# A minibinder against an Rrf2 family regulator, mutation by mutation

The starting design was a 91-residue minibinder that laid its third and fourth helices and its N-terminal loop against an Rrf2 family transcriptional regulator from Bacillota. All structures and binding effects described here were computed, and none was measured.

Target sequence: MNITTRGQYGVRAVFELAMRYGQGAVPLREVARRQNLPDNYLEQLMGPLRKAGLVRSVRGAQGGYMLARDPAEITVGDVLRVLEGPITPVDCAGGDAGASACCPDGEACTVRSVWVRIRDAVNEVVDSITFEDLRRQELERRSRRGLVYYI

Starting design: QSFFNLDAESYSAEELERLLDFFRRAAEKYEDELGDKFEELLEEVERWVANGGKGSAYEIMSQAMDIMMENFDDDDPVFDAFLEAMWDLNQ

Folding the sequences together gives this model.
């Protein structure tokens, strides 16, 4: 599975921006502090996300980053694909027609169907979760902290 | 393990030892790819700890990240392993 730590950090960074959506740009170091990440790495993540139109930067003393679109329009899958490429368990199930890479004999083509089904299931999950969904879940979690039992 | 906050004002002895262990492992693990670069950083971390570990570990981790970003592409498995180690430190 190609969902790596880079993808996890990226989802967390976009989540921080989603929590602040509509409140202006968020300074890079504030996002970095909340995510416990060095600024220089976070800026590396923001480049591809900006190019893909998921975030945008604002210059100046009140500058920083913000979502480029409503968090209800951005899925977890959108972010992962920008940062990791196709979400697939093996290369031959990713992106375009990778069948020739897996299937030099007919038996490999049959087994490829397993990986395609896993790919489709994972993509369905990550494409069904928006950053508005995550924002809402976090607000609910925060409201319950005063009444929470440790599990 | 406790969450390791890179931007804390001070660290316990246990937290400082965890940070030292992270850098000792990194210096050993990346010796073939980076030569002495992490060893030099480890010496700086050791001096910082010897002086009480005042201030945040943020600058030290940023220096480590600069070394990695300067020497590896963001899709390099070596870079991924470093990110995983950093993730595990923060758990």
């Amino acid at each position: 599975m190609n969902i790596t730590t880079r993808g996890q950090y990226g989802v967390r960074a976009v989540f921080e921006l989603a929590m602040r959506y509509g409140q202006g740009a968020v300074p890079l170091r504030e996002v970095a502090r909340r995510q416990n990440l060095p600024d220089n790495y976070l800026e590396q993540l923001m480049g591809p996300l900006r190019k893909a139109g998921l975030v945008r930067s604002v210059r100046g003393a009140q500058g920083g980053y913000m979502l480029a679109r409503d968090p209800a329009e951005i899925t977890v899958g959108d972010v992962l694909r920008v940062l990791e490429g196709p979400i697939t368990p093996v290369d031959c199930a990713g992106g375009d027609a990778g069948a020739s890479a897996c299937c030099p004999d007919g038996e490999a083509c049959t087994v490829r169907s397993v990986w395609v089904r896993i790919r489709d299931a994972v993509n369905e999950v990550v494409d069904s979760i928006t950053f508005e969904d995550l924002r809402r879940q976090e607000l609910e979690r925060r409201s319950r902290r005063g009444l929470v039992y440790y599990i | 393990q406790s969450f390791f906050n890179l931007d804390a004002e001070s660290y316990s002895a246990e937290e400082l030892e965890r940070l030292l262990d992270f850098f000792r492992r990194a210096a050993e693990k990346y010796e073939d790819e980076l030569g002495d670069k992490f060893e030099e950083l480890l010496e700086e971390v050791e001096r910082w700890v010897a002086n009480g570990g005042k201030g945040s570990a943020y600058e030290i981790m940023s220096q480590a990240m600069d070394i990695m970003m300067e020497n590896f592409d963001d899709d390099d498995p070596v870079f991924d392993a470093f990110l995983e180690a950093m993730w595990d430190l923060n758990q």

The site centred on the target's Asn36–Pro38 loop and the helices around it. The binder's N-terminal loop made backbone hydrogen bonds to target Asn36, and helix 3 ran along the target from Pro38 to Gln44. Helix 4 set Phe79, Leu83, Met86 and Trp87 against a surface that included target Thr5, Tyr9 and Tyr41. Each trial began from the best design so far, called the working design.

## Helices 3 and 4

Trial 1 combined Y58F, F79V and E84D, and binding was expected to be far weaker than the starting design's. In helix 3, Tyr58 had hydrogen-bonded to target Leu37 and Asp39. In helix 4, Phe79 had rested on target Tyr41, while Glu84 only grazed target Thr5. The variant could not be placed reliably, so the missing hydroxyl and the lost ring were both suspects.

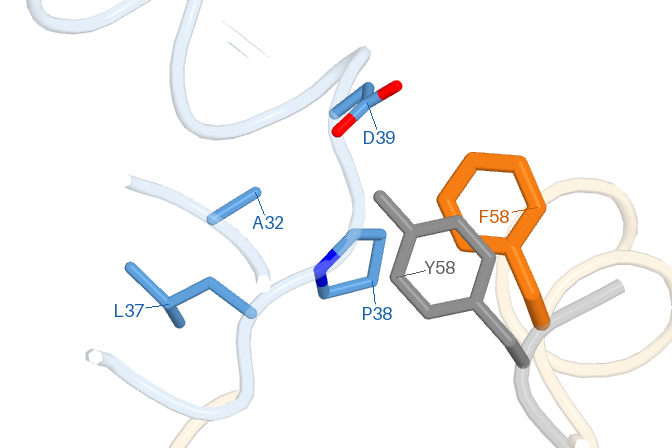
Y58F laid onto the earlier pose, with the old side chain gray, the new one orange and target Ala32, Leu37, Pro38 and Asp39 blue. These views use one predicted model apiece and draw its polar contacts as dashes; the description keeps to bonds found in a majority of the models.

In trial 2, the binder carrying E84M roughly matched the working design in predicted binding and was not kept. Methionine brushed target Thr5 as lightly as glutamate had, suggesting that a hydrophobic side chain had little to bury at this edge.

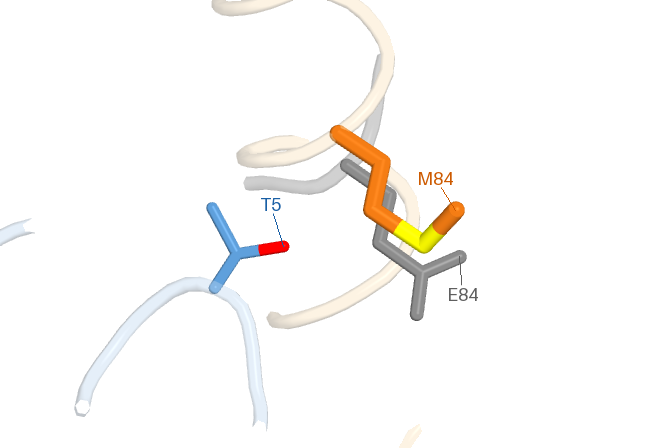
E84M beside target Thr5.

Where A13E and D80E were made, in trial 3, modelled affinity climbed, and both entered the working design. Position 13, in helix 1, had no lasting target contact before or after. Asp80 had none either, but Glu80 lay against target Thr4 and Thr5 and hydrogen-bonded to the latter's backbone and side chain. The extra methylene probably brought the carboxylate within reach, though D80E was not tested alone.

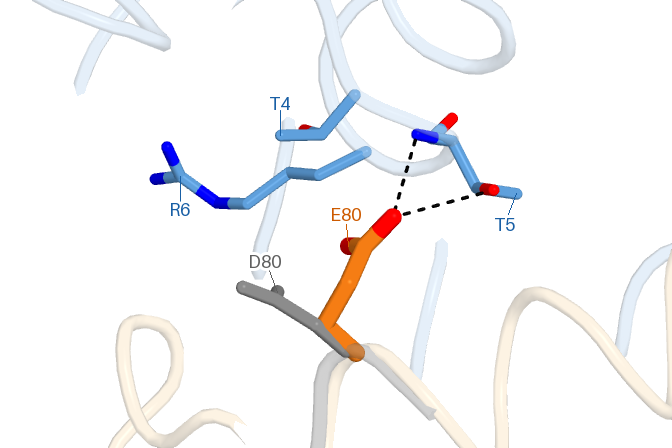
D80E with target Thr4, Thr5 and Arg6.

Trial 4 paired Y58V with M69N, and computed binding moved sharply downward. Valine could not reproduce Tyr58's side-chain hydrogen bonds, and asparagine was a short, polar substitute for Met69, which had spanned target Asn40 and Gln44. No dependable pose emerged, and either helix 3 mutation could have been responsible.

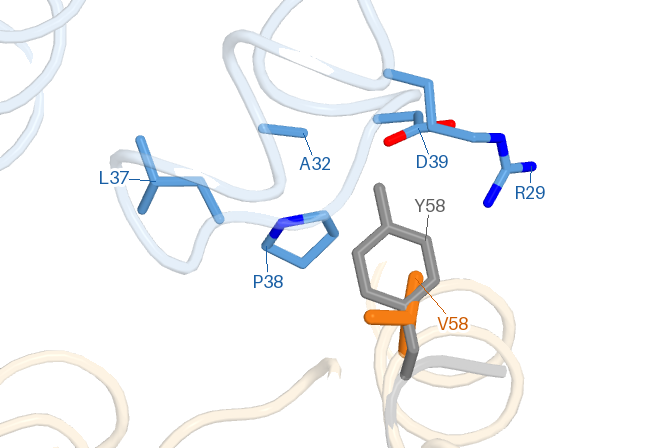
Y58V near target Leu37, Pro38 and Asp39.

With Y58K, W87R and N90Q in trial 5, the working design remained the better predicted binder. Lys58 traded tyrosine's packing and hydrogen bonds for a salt bridge to target Asp39. Arg87 hydrogen-bonded to target Gln8, whereas tryptophan had covered target Thr5, Gln8, Tyr9 and Arg12. Gln90 stayed on target Asn36 and added a bond to its backbone. The new polar contacts apparently did not repay the loss of aromatic surface.

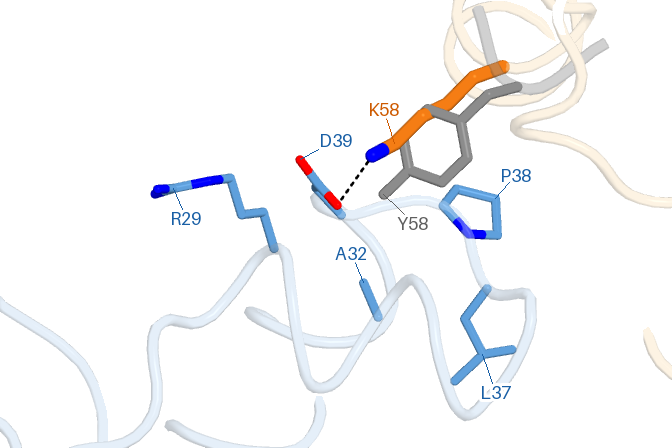
Y58K near target Leu37, Pro38 and Asp39.

For trial 6's N5I, M61L and F79L variant, expected binding was much weaker than the working design's. Asn5, in the binder's N-terminal loop, had scarcely reached target Asn36, but Met61 had leaned on target Pro38 and Phe79 on target Tyr41. Those spots may depend on shape as well as hydrophobicity, although no trustworthy pose was available to check this.

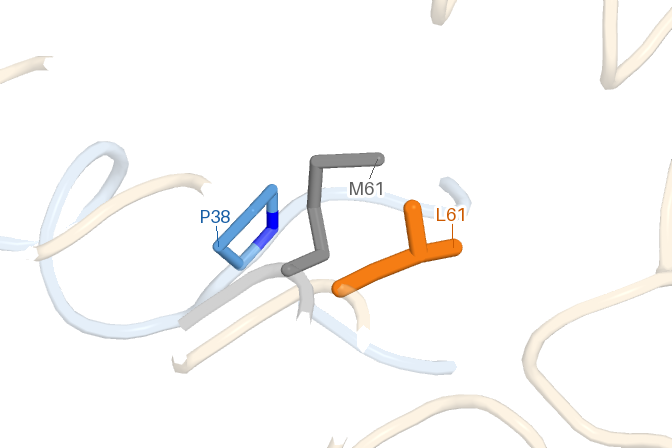
M61L beside target Pro38.

## The N-terminal loop and the edges of the interface

In trial 7, the binder carrying D7E and L83F fell far short of the working design in predicted binding. Asp7 had formed a salt bridge with target Arg33, and Leu83 had nestled among target Thr5, Arg6 and Tyr41. The variant's placement was uncertain. Since glutamate preserved the charge, the bulkier ring at 83 seemed the likelier cause, but this trial could not separate them.

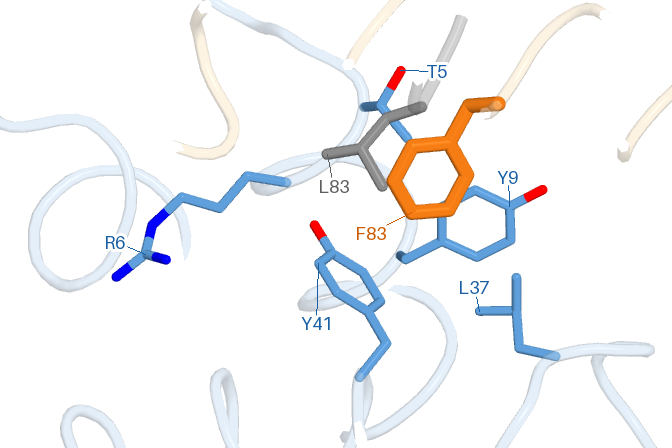
L83F among target Thr5, Arg6, Tyr9 and Tyr41.

When D7Y was made alone in trial 8, predicted affinity rose, and the mutation was kept. Tyr7 gave up the salt bridge but spread across target Arg29, Ala32 and Arg33 and hydrogen-bonded to the backbone of target Leu37. Binder Leu6 also gained contact with that leucine, while binder Tyr58 lost contacts along target Leu37–Asp39 and bonded to target Arg29. Arginines offer broad surfaces as well as charge, which may explain why a ring did better here than an acid.

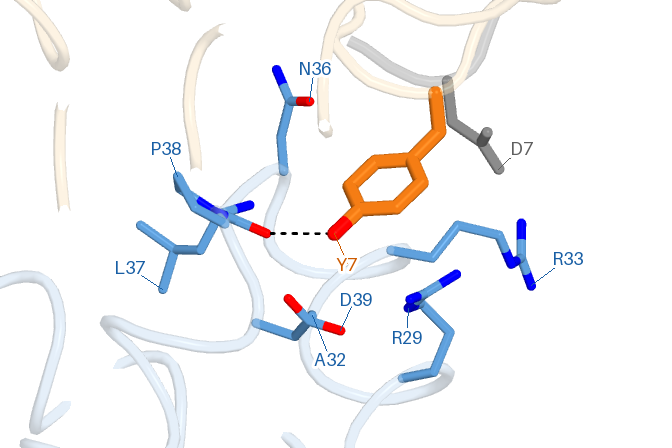
D7Y with target Arg29, Ala32, Arg33 and Leu37.

After Q1S, D74M and N90T in trial 9, computed binding moved neither clearly up nor down, and the working design stood. Position 1 stayed off the target. Met74, in the loop before helix 4, exchanged a salt bridge with target Arg6 for contact with target Gln44. Thr90 held target Asn36 through its own backbone, losing asparagine's packing, and binder Gln91 gained hydrogen bonds to target Arg12 and Gln35. Gains and losses may have cancelled.

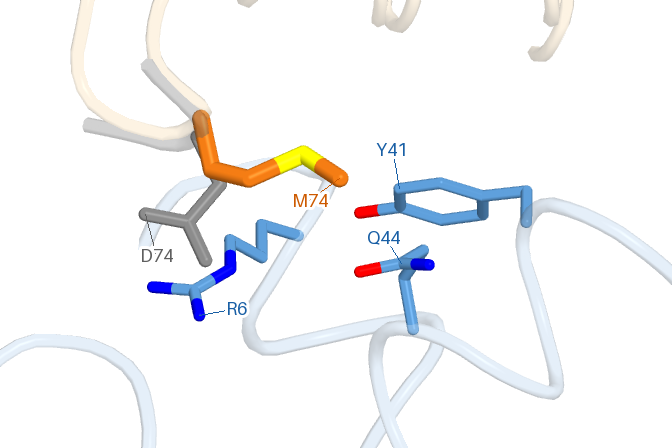
D74M with target Arg6, Tyr41 and Gln44.

Trial 10 introduced Y7L, leaving the working design by far the better predicted binder. Leu7 touched only target Arg33, losing target Arg29, Ala32 and the hydrogen bond to target Leu37. Binder Tyr58 returned to target Pro38 and Asp39, evidently without compensating. Tyrosine's advantage therefore seemed to lie in its ring and hydroxyl, beyond simple hydrophobicity.

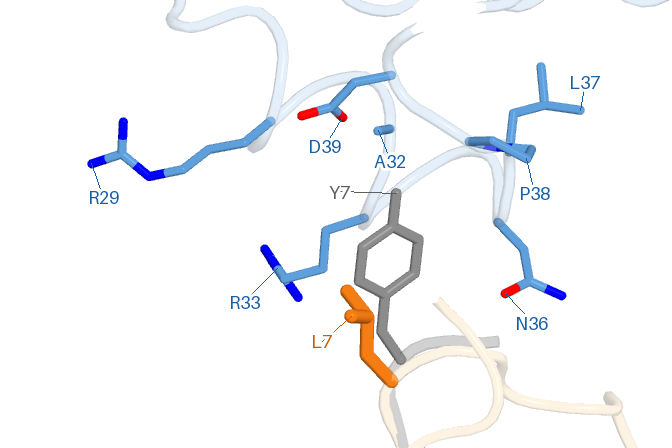
Y7L with target Arg29, Ala32, Arg33 and Leu37.

For trial 11's N51D, E84K and N90T variant, binding was expected to be stronger, and it became the working design. Position 51, in helix 2, remained out of steady contact, and Lys84 only skimmed target Thr5, as glutamate had. Thr90 again bonded through its backbone to target Asn36, with binder Gln91 engaging target Arg12 and Gln35. That arrangement may have helped, but it had also appeared in trial 9 without a net gain, so the contacts did not settle the credit.

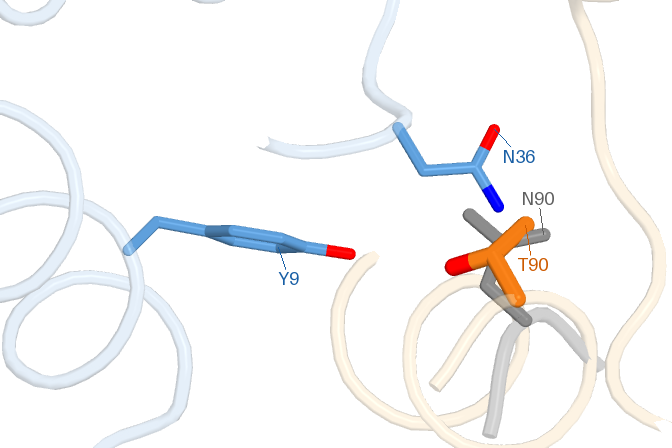
N90T beside target Tyr9 and Asn36.

## Helix 4 and the C-terminus

In trial 12, the binder carrying W87V underperformed the working design in modelled binding. Tryptophan had stretched along the target helix from Thr5 to Arg12, whereas valine reached only target Tyr9. Binder Glu80, Leu83 and Met86 lost packing too, suggesting that the broad indole helped seat helix 4 as a whole.

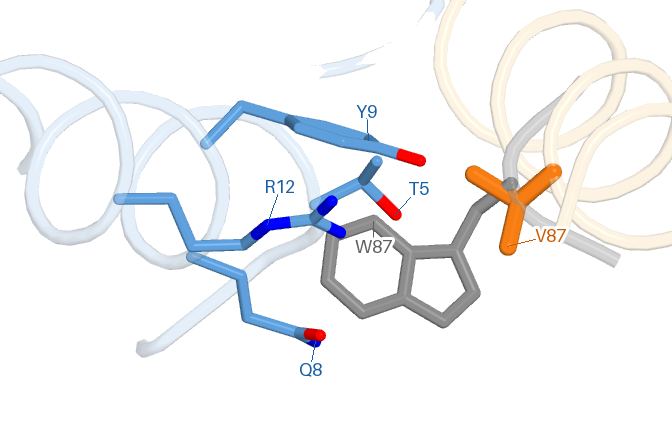
W87V against target Thr5, Gln8, Tyr9 and Arg12.

Where L83Y and Q91E were made, in trial 13, predicted affinity dropped steeply. Tyr83 retained target Thr5 and Tyr41 but lost target Arg6. Binder Met69 and Phe79 came away from target Tyr41, and binder Glu80 stopped packing against target Thr5. At the C-terminus, Glu91 replaced glutamine's hydrogen bonds with a salt bridge to target Arg12. The scattered losses suggested that the large ring wedged the surfaces apart.

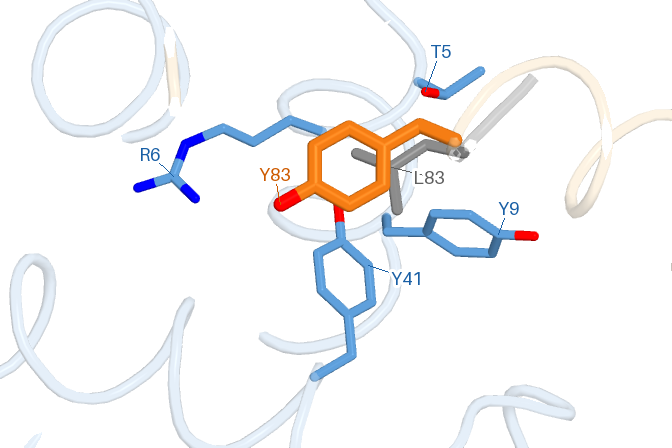
L83Y among target Thr5, Arg6, Tyr9 and Tyr41.

Trial 14 took Q91E alone, and computed binding hardly moved, so glutamine stayed. The salt bridge to target Arg12 formed again and seemed an even trade for the hydrogen bonds to target Arg12 and Gln35. This pointed to L83Y as the damaging mutation in trial 13.

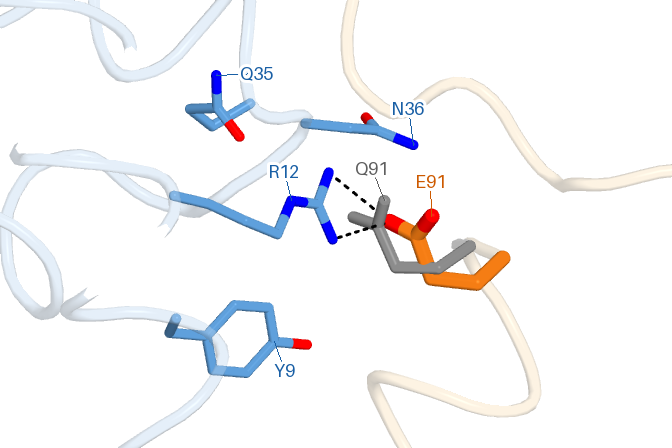
Q91E near target Arg12, Gln35 and Asn36.

With M65Q, L83N and T90H in trial 15, the working design remained much the better binder in the prediction. Met65 and Leu83 had both pressed against target Tyr41, and Thr90 had bonded to target Asn36. No convincing bound arrangement was found. Polar amides are costly to bury and probably suited this patch poorly, though the histidine could also have contributed.

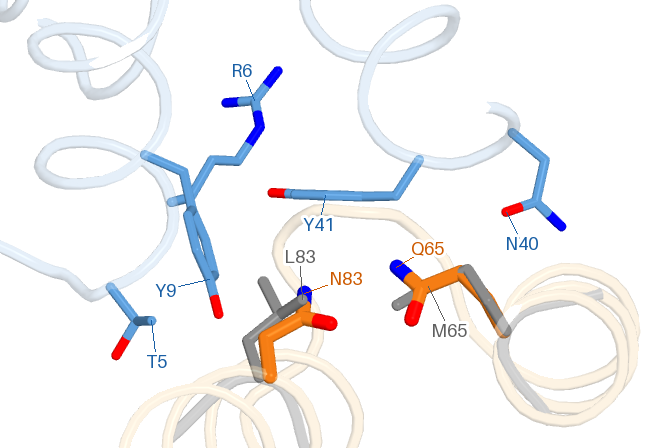
M65Q and L83N laid onto the earlier pose, with target Thr5, Arg6, Tyr9, Asn40 and Tyr41.

For L83F alone, in trial 16, expected binding was far weaker. Phe83 kept target Thr5 and Tyr41 and reached target Tyr9, but lost target Arg6. Binder Glu80 also lost its packing against target Thr5 and its bond to that residue's backbone. As with tyrosine, a ring appeared too bulky for leucine's place, and this mutation could by itself have accounted for trial 7.

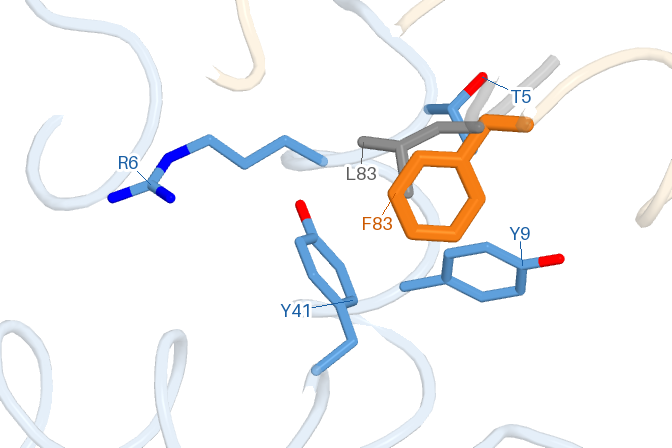
L83F among target Thr5, Arg6, Tyr9 and Tyr41.

## Around binder position 58

In trial 17, the binder carrying Y58L and Q91D was about level with the working design in predicted binding and was not adopted. Leu58 settled on target Pro38 in place of tyrosine's contact with target Arg29, and Asp91 swapped glutamine's hydrogen bonds for a salt bridge to target Arg12. Tyr58 thus looked replaceable at this stage. Its earlier substitutions had all come with other mutations and before binder Tyr7 was present.

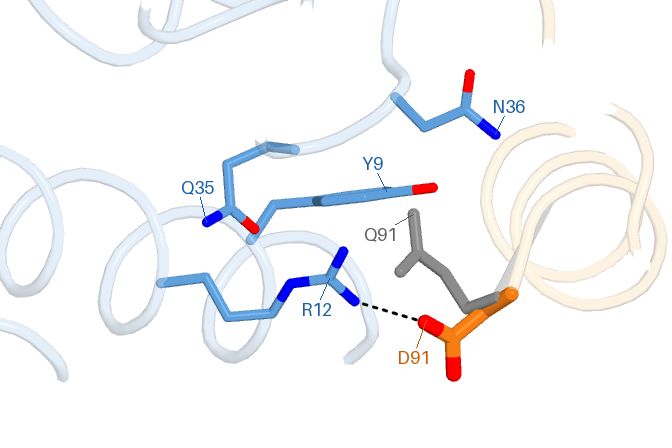
Q91D near target Arg12, Gln35 and Asn36.

When Y58Q and S62T were made in trial 18, modelled affinity was essentially preserved, and the working design was unchanged. Gln58 lost the hydrogen bond to target Arg29 and made only glancing contact. Thr62, in helix 3, kept serine's backbone hydrogen bond to target Asn40 and added packing there, while binder Tyr7 picked up target Asn36. Either those additions offset the loss, or position 58 now contributed little.

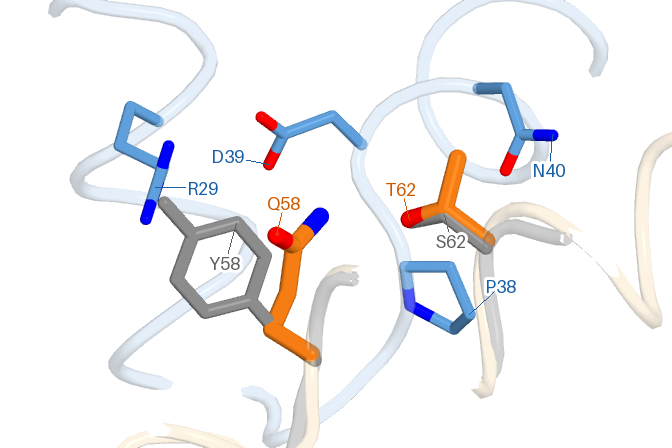
S62T and Y58Q with target Arg29, Pro38, Asp39 and Asn40.

## The whole interface

The best design overall came from trial 11. It carried D7Y, A13E, N51D, D80E, E84K and N90T, and was predicted to bind far better than the start.

Final design: QSFFNLYAESYSEEELERLLDFFRRAAEKYEDELGDKFEELLEEVERWVADGGKGSAYEIMSQAMDIMMENFDDDDPVFEAFLKAMWDLTQ

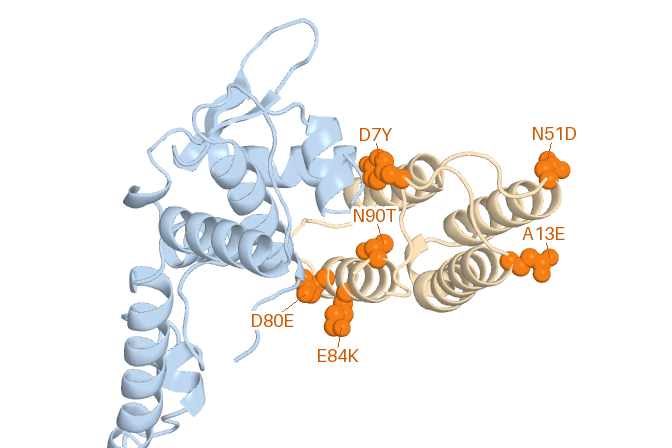
The final complex, with the target pale blue, the binder pale orange and the side chains that differ from the start as orange spheres.

The predictions favored a closely fitted hydrophobic centre, with binder Met65, Met69, Phe79 and Leu83 around target Tyr41, and binder Met61 and Met86 on target Pro38. Single mutations gave the clearest preferences: leucine over phenylalanine at binder position 83, a broad tryptophan at 87, and a tyrosine at 7 that could both pack and hydrogen-bond.

Around that centre, the favored design made backbone hydrogen bonds to target Asn36 and had a glutamate at 80 long enough to reach target Thr5. Support for binder Glu80 and Thr90 came only from combined mutations. Binder positions 84 and 91 tolerated several side chains, as did 58 with Tyr7 in place.

The predictions argued against rings at 83, against smaller aliphatic residues at 7 or 87 and, less certainly, against shrinking the central hydrophobic residues or making them polar. A new salt bridge was not enough by itself to improve predicted binding, and this target seemed chiefly to reward side chains whose size and reach fitted its surface.